The target was prefoldin subunit beta from Archaea.

Target sequence: MVELNLTPHLQEKLEQAQKLQGELEVIVAQRYQLEVSLKEVEKSLEELEKVGDDAPIYKHVGSILVRAKSKDEVKKELEEKKEMLELRIKAVQRQQELLQKKYEEIQREFAAAYGGGAVSG

Starting minibinder sequence: DEETEEEEEELMRELIAAMKRFAALMRSVRKNPSDPRALAIAIRLLRRFFTRESNELFQRILRIRSQ

Folding the sequences together gives this model.
């Protein structure tokens, strides 16, 4: 019977919590990059709608600008990119939720083991 | 050693409080997930949390218990 404040089981959980914090930071940073990219695509689609069908449109190919063949070509590419970003954001959000649940379970377990009135933070 | 045990108890209190604050930060991020400005702020707070509020506490506690 482990009576200690930090049993081997709780020590393992503490290590898991530290790892989860790092993983959550990475996941939130990944979500941020995807959300910014999605906003840029959405803005581009909004601006493209204002452009006439015959107007010259340029798109980035790496570090250079290339004239697009048509407005419809650019729209299709942006819509495909939007769909891809939306799928990736959903996947990252689901991963974040799973990691958050694991972290909160550890926090509650640790608080219960050591927090009977002594930890009020 | 009584002094070491008392130090461990204080570190535990600080760690639990830090974990609680981290959980609250993550819940705030979850509630507003699509706002890039909120996410950028959250990233900044998460990195600060690792370096200032919890990572040292985790390491000190884990190092003590591994002896």
């Amino acid at each position: 019977m482990v009576e200690l404040n930090l049993t081997p089981h709780l020590q393992e959980k503490l290590e898991q919590a530290q790892k989860l914090q790092g993983e959550l930071e990475v996941i939130v940073a990944q979500r941020y990059q995807l959300e910014v990219s999605l906003k840029e695509v959405e803005k581009s689609l909004e601006e493209l709608e204002k452009v006439g069908d015959d107007a010259p449109i340029y798109k980035h190919v790496g570090s250079i600008l290339v004239r697009a063949k048509s407005k419809d070509e650019v729209k299709k590419e942006l819509e495909e990119k939007k769909e891809m970003l939306e799928l990736r954001i959903k996947a990252v959000q689901r991963q974040q939720e799973l990691l958050q649940k694991k972290y909160e379970e550890i926090q509650r377990e640790f608080a219960a083991a050591y927090g009977g009135g002594a930890v009020s933070g | 050693d009584e002094e070491t045990e008392e130090e461990e108890e204080e570190l535990m209190r600080e760690l639990i409080a830090a974990m609680k604050r981290f959980a609250a930060l993550m819940r705030s991020v979850r509630k507003n997930p699509s706002d890039p400005r909120a996410l950028a702020i959250a990233i900044r707070l998460l990195r600060r949390f690792f370096t200032r509020e919890s990572n040292e506490l985790f390491q000190r506690i884990l190092r003590i218990r591994s002896q």

All structures and binding outcomes described here were predicted by a computer model rather than measured.

Step 1 made the mutation P36→K near the start of the binder's second helix, where the proline lay against target Y32 and K39. Predicted affinity fell, and the mutation was dropped. The model could not place the variant on the target with confidence. A long, flexible side chain may be a poor substitute for the compact ring, and its positive charge would also sit near target K39.

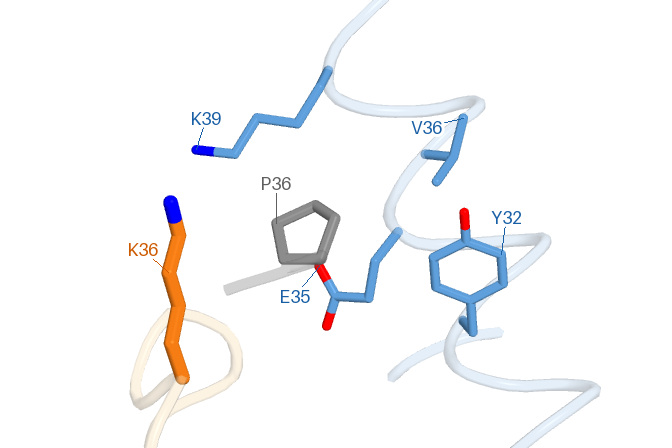
P36→K, with the variant laid onto the earlier design's pose, showing the old side chain in gray, the new one in orange and target Y32, E35, V36 and K39 in blue. Dashes in these pictures mark polar contacts in a single prediction; a bond that most other predictions lack is treated as absent in the text.

In step 2, L62→V shortened a second-helix side chain that touched target L14 and E15. Predicted affinity was essentially unchanged, so leucine stayed. Valine made no lasting contact with the target, and binder I61 also lost its contact with L14, suggesting that packing at this end of the helix contributed little.

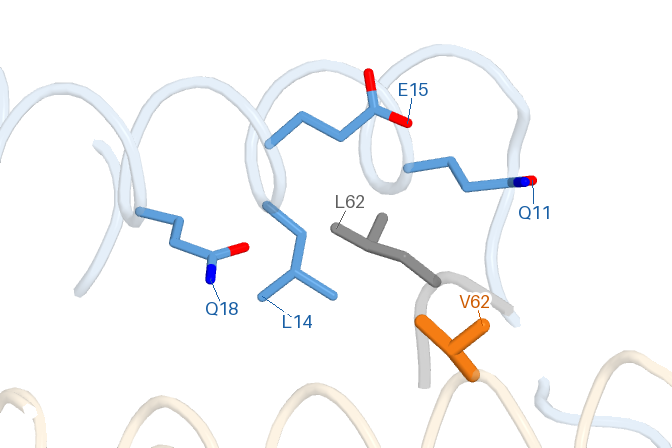
L62→V beside target Q11, L14, E15 and Q18.

Step 3 tested E9→D in the first helix, at a residue with no consistent target contact. There was no appreciable change in predicted affinity, and the starting sequence remained the best design so far. Aspartate did not engage the target either, and it preserved the negative charge, which probably explains the tolerance.

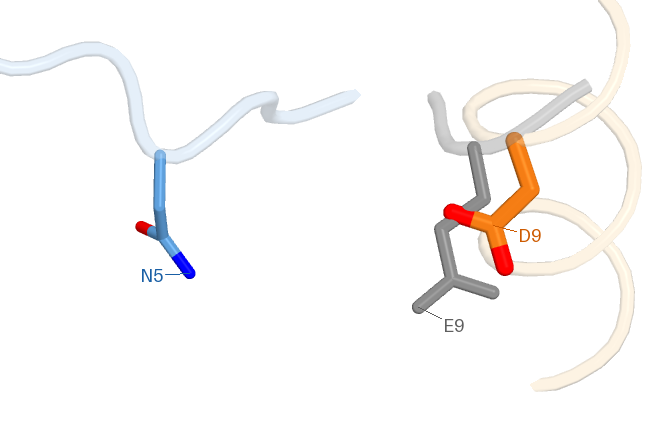
E9→D near target N5.

Step 4 introduced R37→S in the second helix, replacing an arginine that had no stable contact with the target. Predicted affinity rose, and the variant became the best design so far. Serine also stayed clear of the target, while the contact of binder L15 with target L14 and the backbone hydrogen bond from binder M26 to target Q100 disappeared. The contacts did not explain the gain.

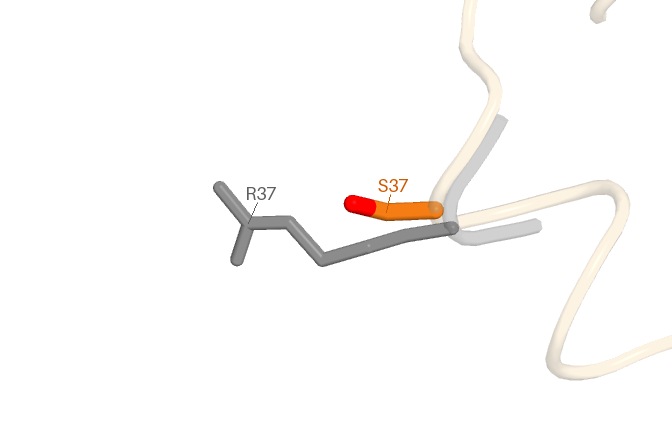
R37→S, with no target residue close enough to be drawn.

In step 5, P36→M replaced the proline, which now rested on target Y32, V36 and K39. The mutation lowered predicted affinity and was discarded. Methionine kept those contacts and added E35, but backbone hydrogen bonds from binder V29 to target R31 and from binder S34 to target K39 were lost, while that from M26 to Q100 returned. Since both lysine and methionine fared worse, proline's rigidity may help to set the junction between the loop and the second helix.

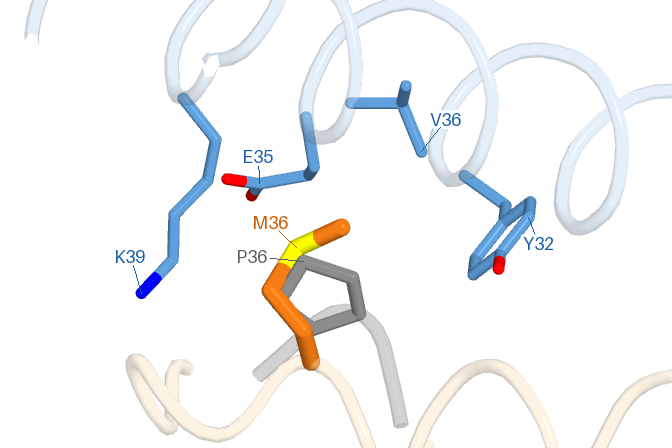
P36→M beside target Y32, E35, V36 and K39.

Step 6 examined L46→F, midway along the second helix, where leucine met target E25 and V28. A fall in predicted affinity followed, and leucine was retained. Phenylalanine held no persistent target contact, although binder M19 gained one with target F110. The larger, flat ring probably could not settle into the space that leucine had filled.

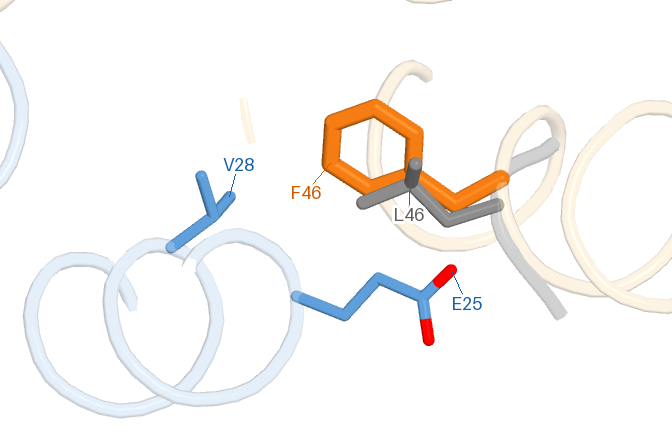
L46→F beside target E25 and V28.

Step 7 made M19→V in the first helix, at a methionine nestled against target Y103, I106 and Q107. Predicted affinity fell sharply, and the mutation was rejected. No reliable binding arrangement emerged. Valine is shorter, branches close to the backbone and is less suited to helices, so it probably could not reach into this largely hydrophobic patch.

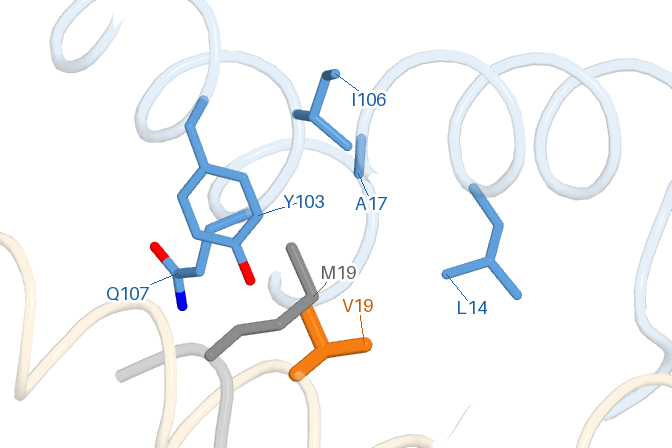
M19→V among target L14, A17, Y103, I106 and Q107.

In step 8, S54→A removed the hydroxyl from a second-helix serine that was hydrogen-bonded to target Q21. Predicted affinity rose, and this mutation joined R37→S in the best design so far. Alanine only grazed Q21. Elsewhere, binder M19 gained contact with target F110, while binder I16 lost target Y114 and binder S34 lost its backbone hydrogen bond to target K39. The serine's hydrogen bond was evidently dispensable, and alanine may have stabilized the helix while staying small enough to fit.

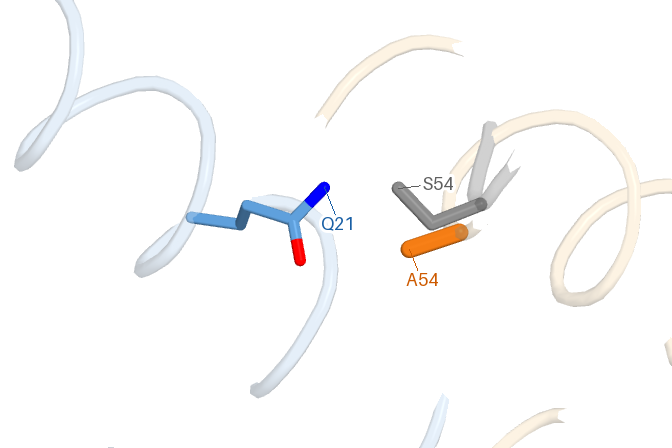
S54→A beside target Q21.

Step 9 placed S34→P in the loop between the binder's helices, where serine lightly brushed target R31, E35 and K39. The result was a large fall in predicted affinity, and serine was kept. The variant's position on the target was uncertain. Proline restricts the backbone and lacks an amide hydrogen, so it may have distorted the turn that positions the helices.

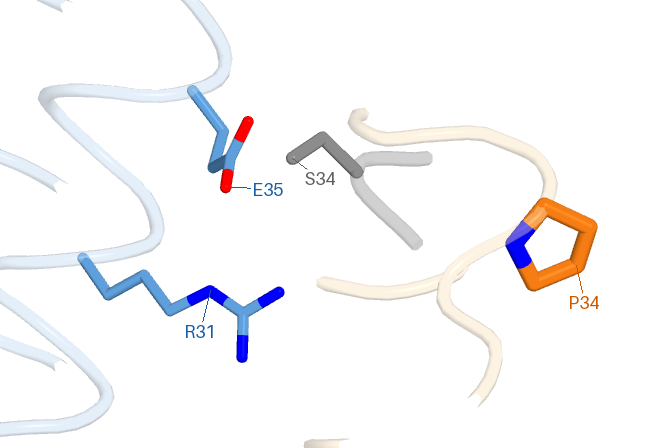
S34→P, with the variant laid onto the earlier design's pose, near target R31 and E35.

Step 10 tested I16→M, at a first-helix isoleucine in contact with target F110 and A111. Predicted affinity fell steeply, so the mutation was not kept. Methionine retained F110 but exchanged A111 for Y114. Further along the helix, binder M19 lost target F110, K20 lost target Q107, and A23 lost its backbone hydrogen bond to target Q100. The compact, branched isoleucine may have seated this whole stretch better than a flexible chain could.

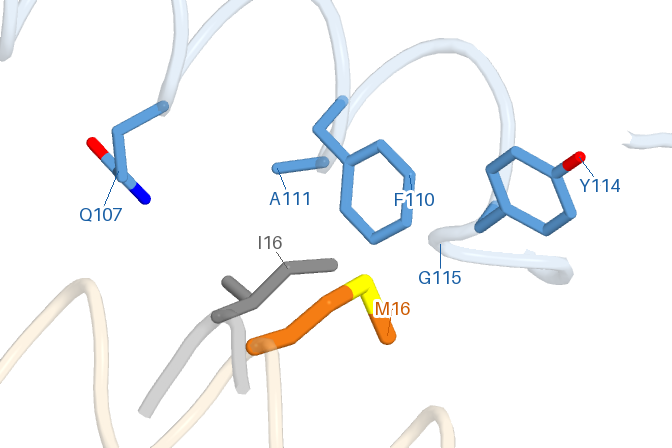
I16→M among target Q107, F110, A111, Y114 and G115.

In step 11, A54→L enlarged the second-helix alanine that had only marginal contact with target Q21. This brought a large fall in predicted affinity, and alanine remained. The model found no dependable arrangement for the complex. Leucine, like alanine, is nonpolar and favors helices, so its bulk was the likely problem at a site that had accommodated both serine and alanine.

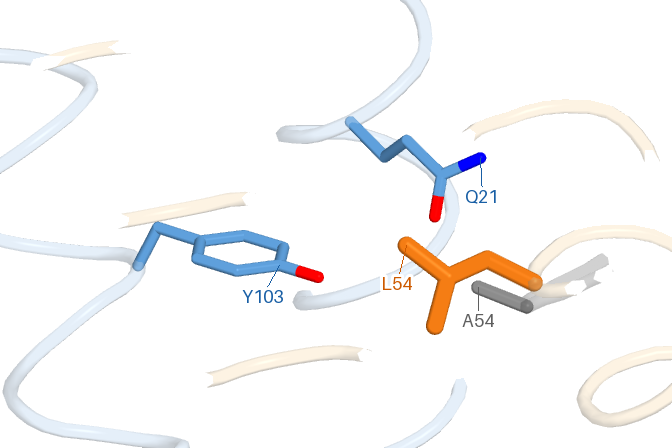
A54→L near target Q21 and Y103.

Step 12 made K20→R in the first helix, where lysine lay alongside target Q107. Predicted affinity held about level, and the best design so far kept its lysine. Arginine made the same contact, suggesting that either long, positively charged side chain served here.

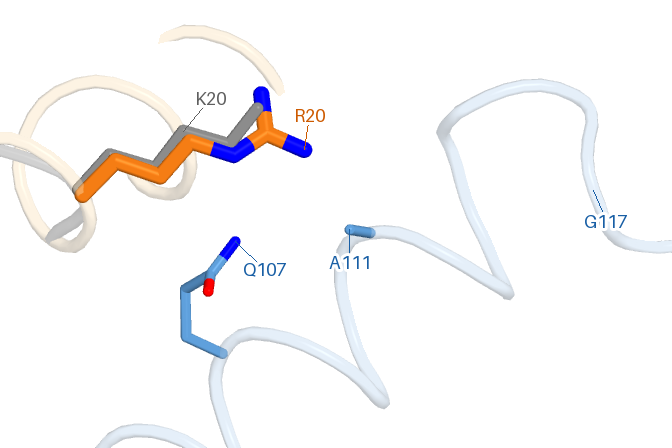
K20→R near target Q107, A111 and G117.

Step 13 introduced R27→K, at a first-helix arginine that formed a salt bridge with target E104. Predicted affinity fell markedly, and arginine was retained. Lysine made only glancing contact with Q100 and E104, without the salt bridge. Binder M19, A23 and L62 lost contact with target F110, E104 and E15, respectively, although binder N55 gained contact with target Q18. Positive charge alone appeared insufficient, perhaps because the bridge needed arginine's reach and its broad, hydrogen-bonding guanidinium group.

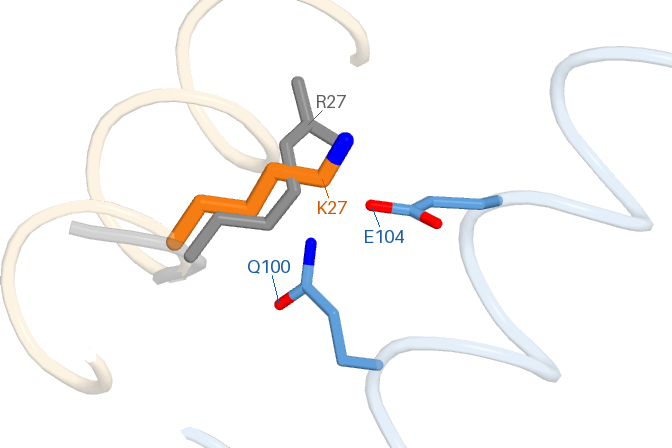
R27→K beside target Q100 and E104.

In step 14, M26→L altered a first-helix residue that sat against target L24, V28 and Q96 and made a backbone hydrogen bond to Q96. The mutation caused a steep fall in predicted affinity and was set aside. The variant could not be docked with any certainty. Leucine is similarly hydrophobic, so shape probably mattered: unbranched methionine may thread between these residues where a forked side chain cannot.

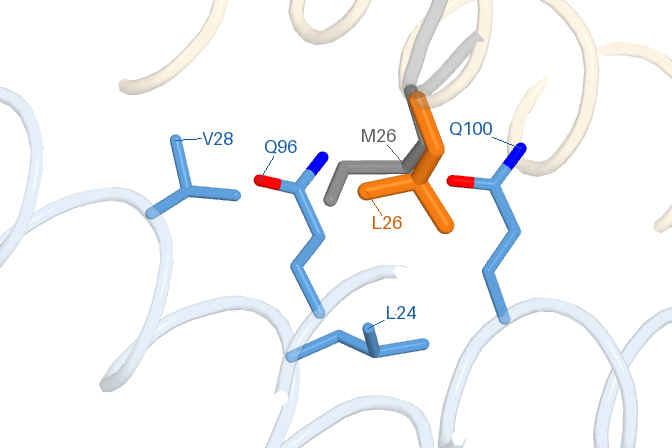
M26→L among target L24, V28, Q96 and Q100.

Step 15 tested A23→N in the first helix, where alanine touched target E104 and made a backbone hydrogen bond to Q100. Predicted affinity fell substantially, and alanine stayed. Asparagine contacted Y103 and E104 and hydrogen-bonded to Q107, but the bond to Q100 was gone, as was the contact of binder P36 with target E35. A larger polar residue with weak helix preference may have hindered close approach, outweighing its new hydrogen bond.

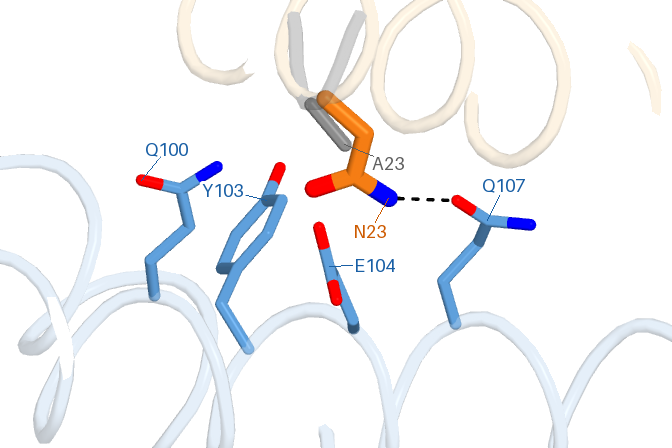
A23→N among target Q100, Y103, E104 and Q107.

Step 16 made R30→Q near the end of the first helix, where arginine touched target Q96 and formed a salt bridge with E97. Predicted affinity rose, and the mutation was added to the best design so far. Glutamine kept the Q96 contact and hydrogen-bonded to E97. Binder N55 gained a hydrogen bond to target Q21, while binder K20, A23 and L46 lost contact with target Q107, E104 and V28, respectively. A shorter, neutral side chain may have satisfied E97 while avoiding repulsion from nearby target R31.

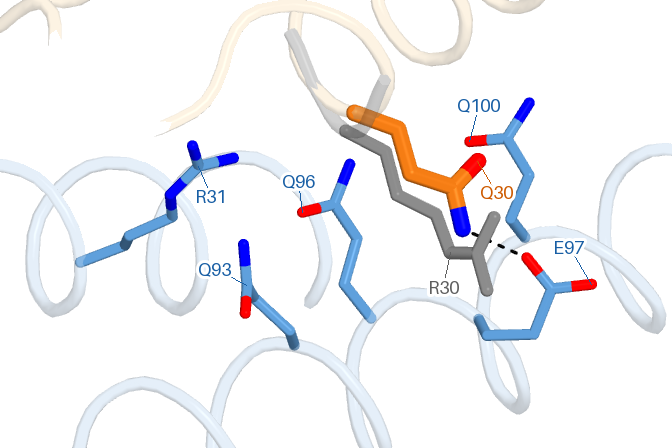
R30→Q among target R31, Q93, Q96, E97 and Q100.

In step 17, V29→I lengthened a first-helix residue that rested on target V28 and made a backbone hydrogen bond to R31. A rise in predicted affinity followed, and the mutation was kept. Isoleucine made the same contacts, so these alone did not account for the gain. Its extra carbon may have filled the space beside V28 more fully, and it also suits a helix somewhat better than valine.

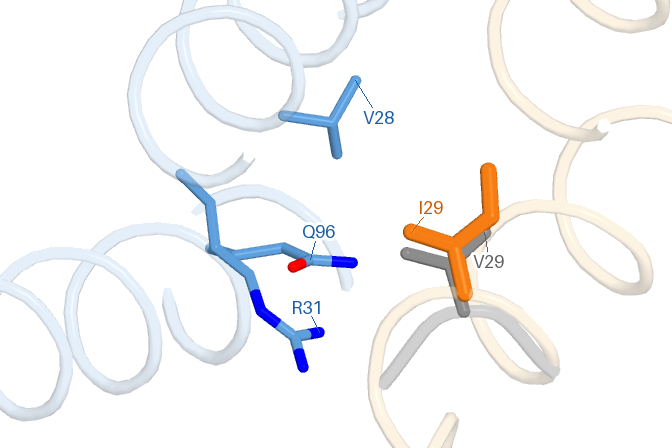
V29→I beside target V28, R31 and Q96.

The best design overall combined R37→S, S54→A, R30→Q and V29→I. Its predicted affinity was far higher than that of the starting design, and its interface was modelled with confidence.

Final sequence: DEETEEEEEELMRELIAAMKRFAALMRSIQKNPSDPSALAIAIRLLRRFFTREANELFQRILRIRSQ

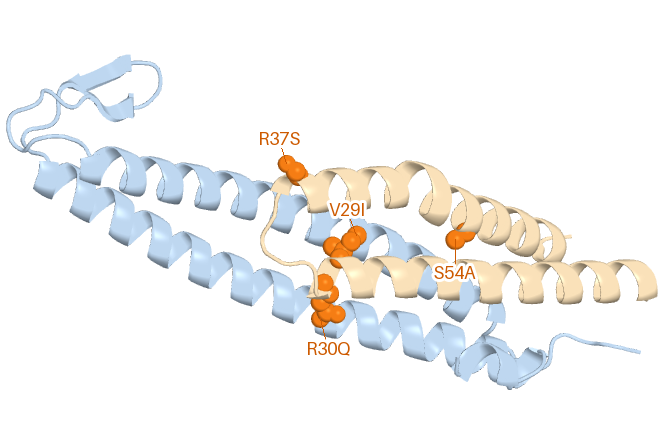
The final complex, with the target in pale blue, the binder in pale orange and the side chains that differ from the start as orange spheres.

For this target, the predictions favored a binder whose first helix presented closely fitted hydrophobic side chains: branched I16 against target F110, A111 and Y114, long M19 against Y103, I106, Q107 and F110, unbranched M26 against L24, V28 and Q96, and I29 against V28. Between these, they favored a small alanine at binder position 23, arginine at 27 to bridge to target E104, and neutral glutamine at 30 to hydrogen-bond with E97. In the second helix, they preferred proline at 36, serine over arginine at 37, leucine over phenylalanine at 46 and alanine at 54. Binder F22, L39, I43 and F58 added hydrophobic contacts in the final model but were not varied, while positions 9, 20 and 62 tolerated the conservative mutations tried. The predictions argued against added bulk at 23 and 54, long flexible side chains at 36, proline at 34, and seemingly conservative swaps at 16, 19, 26 and 27, where side-chain shape appeared to matter as much as hydrophobicity or charge.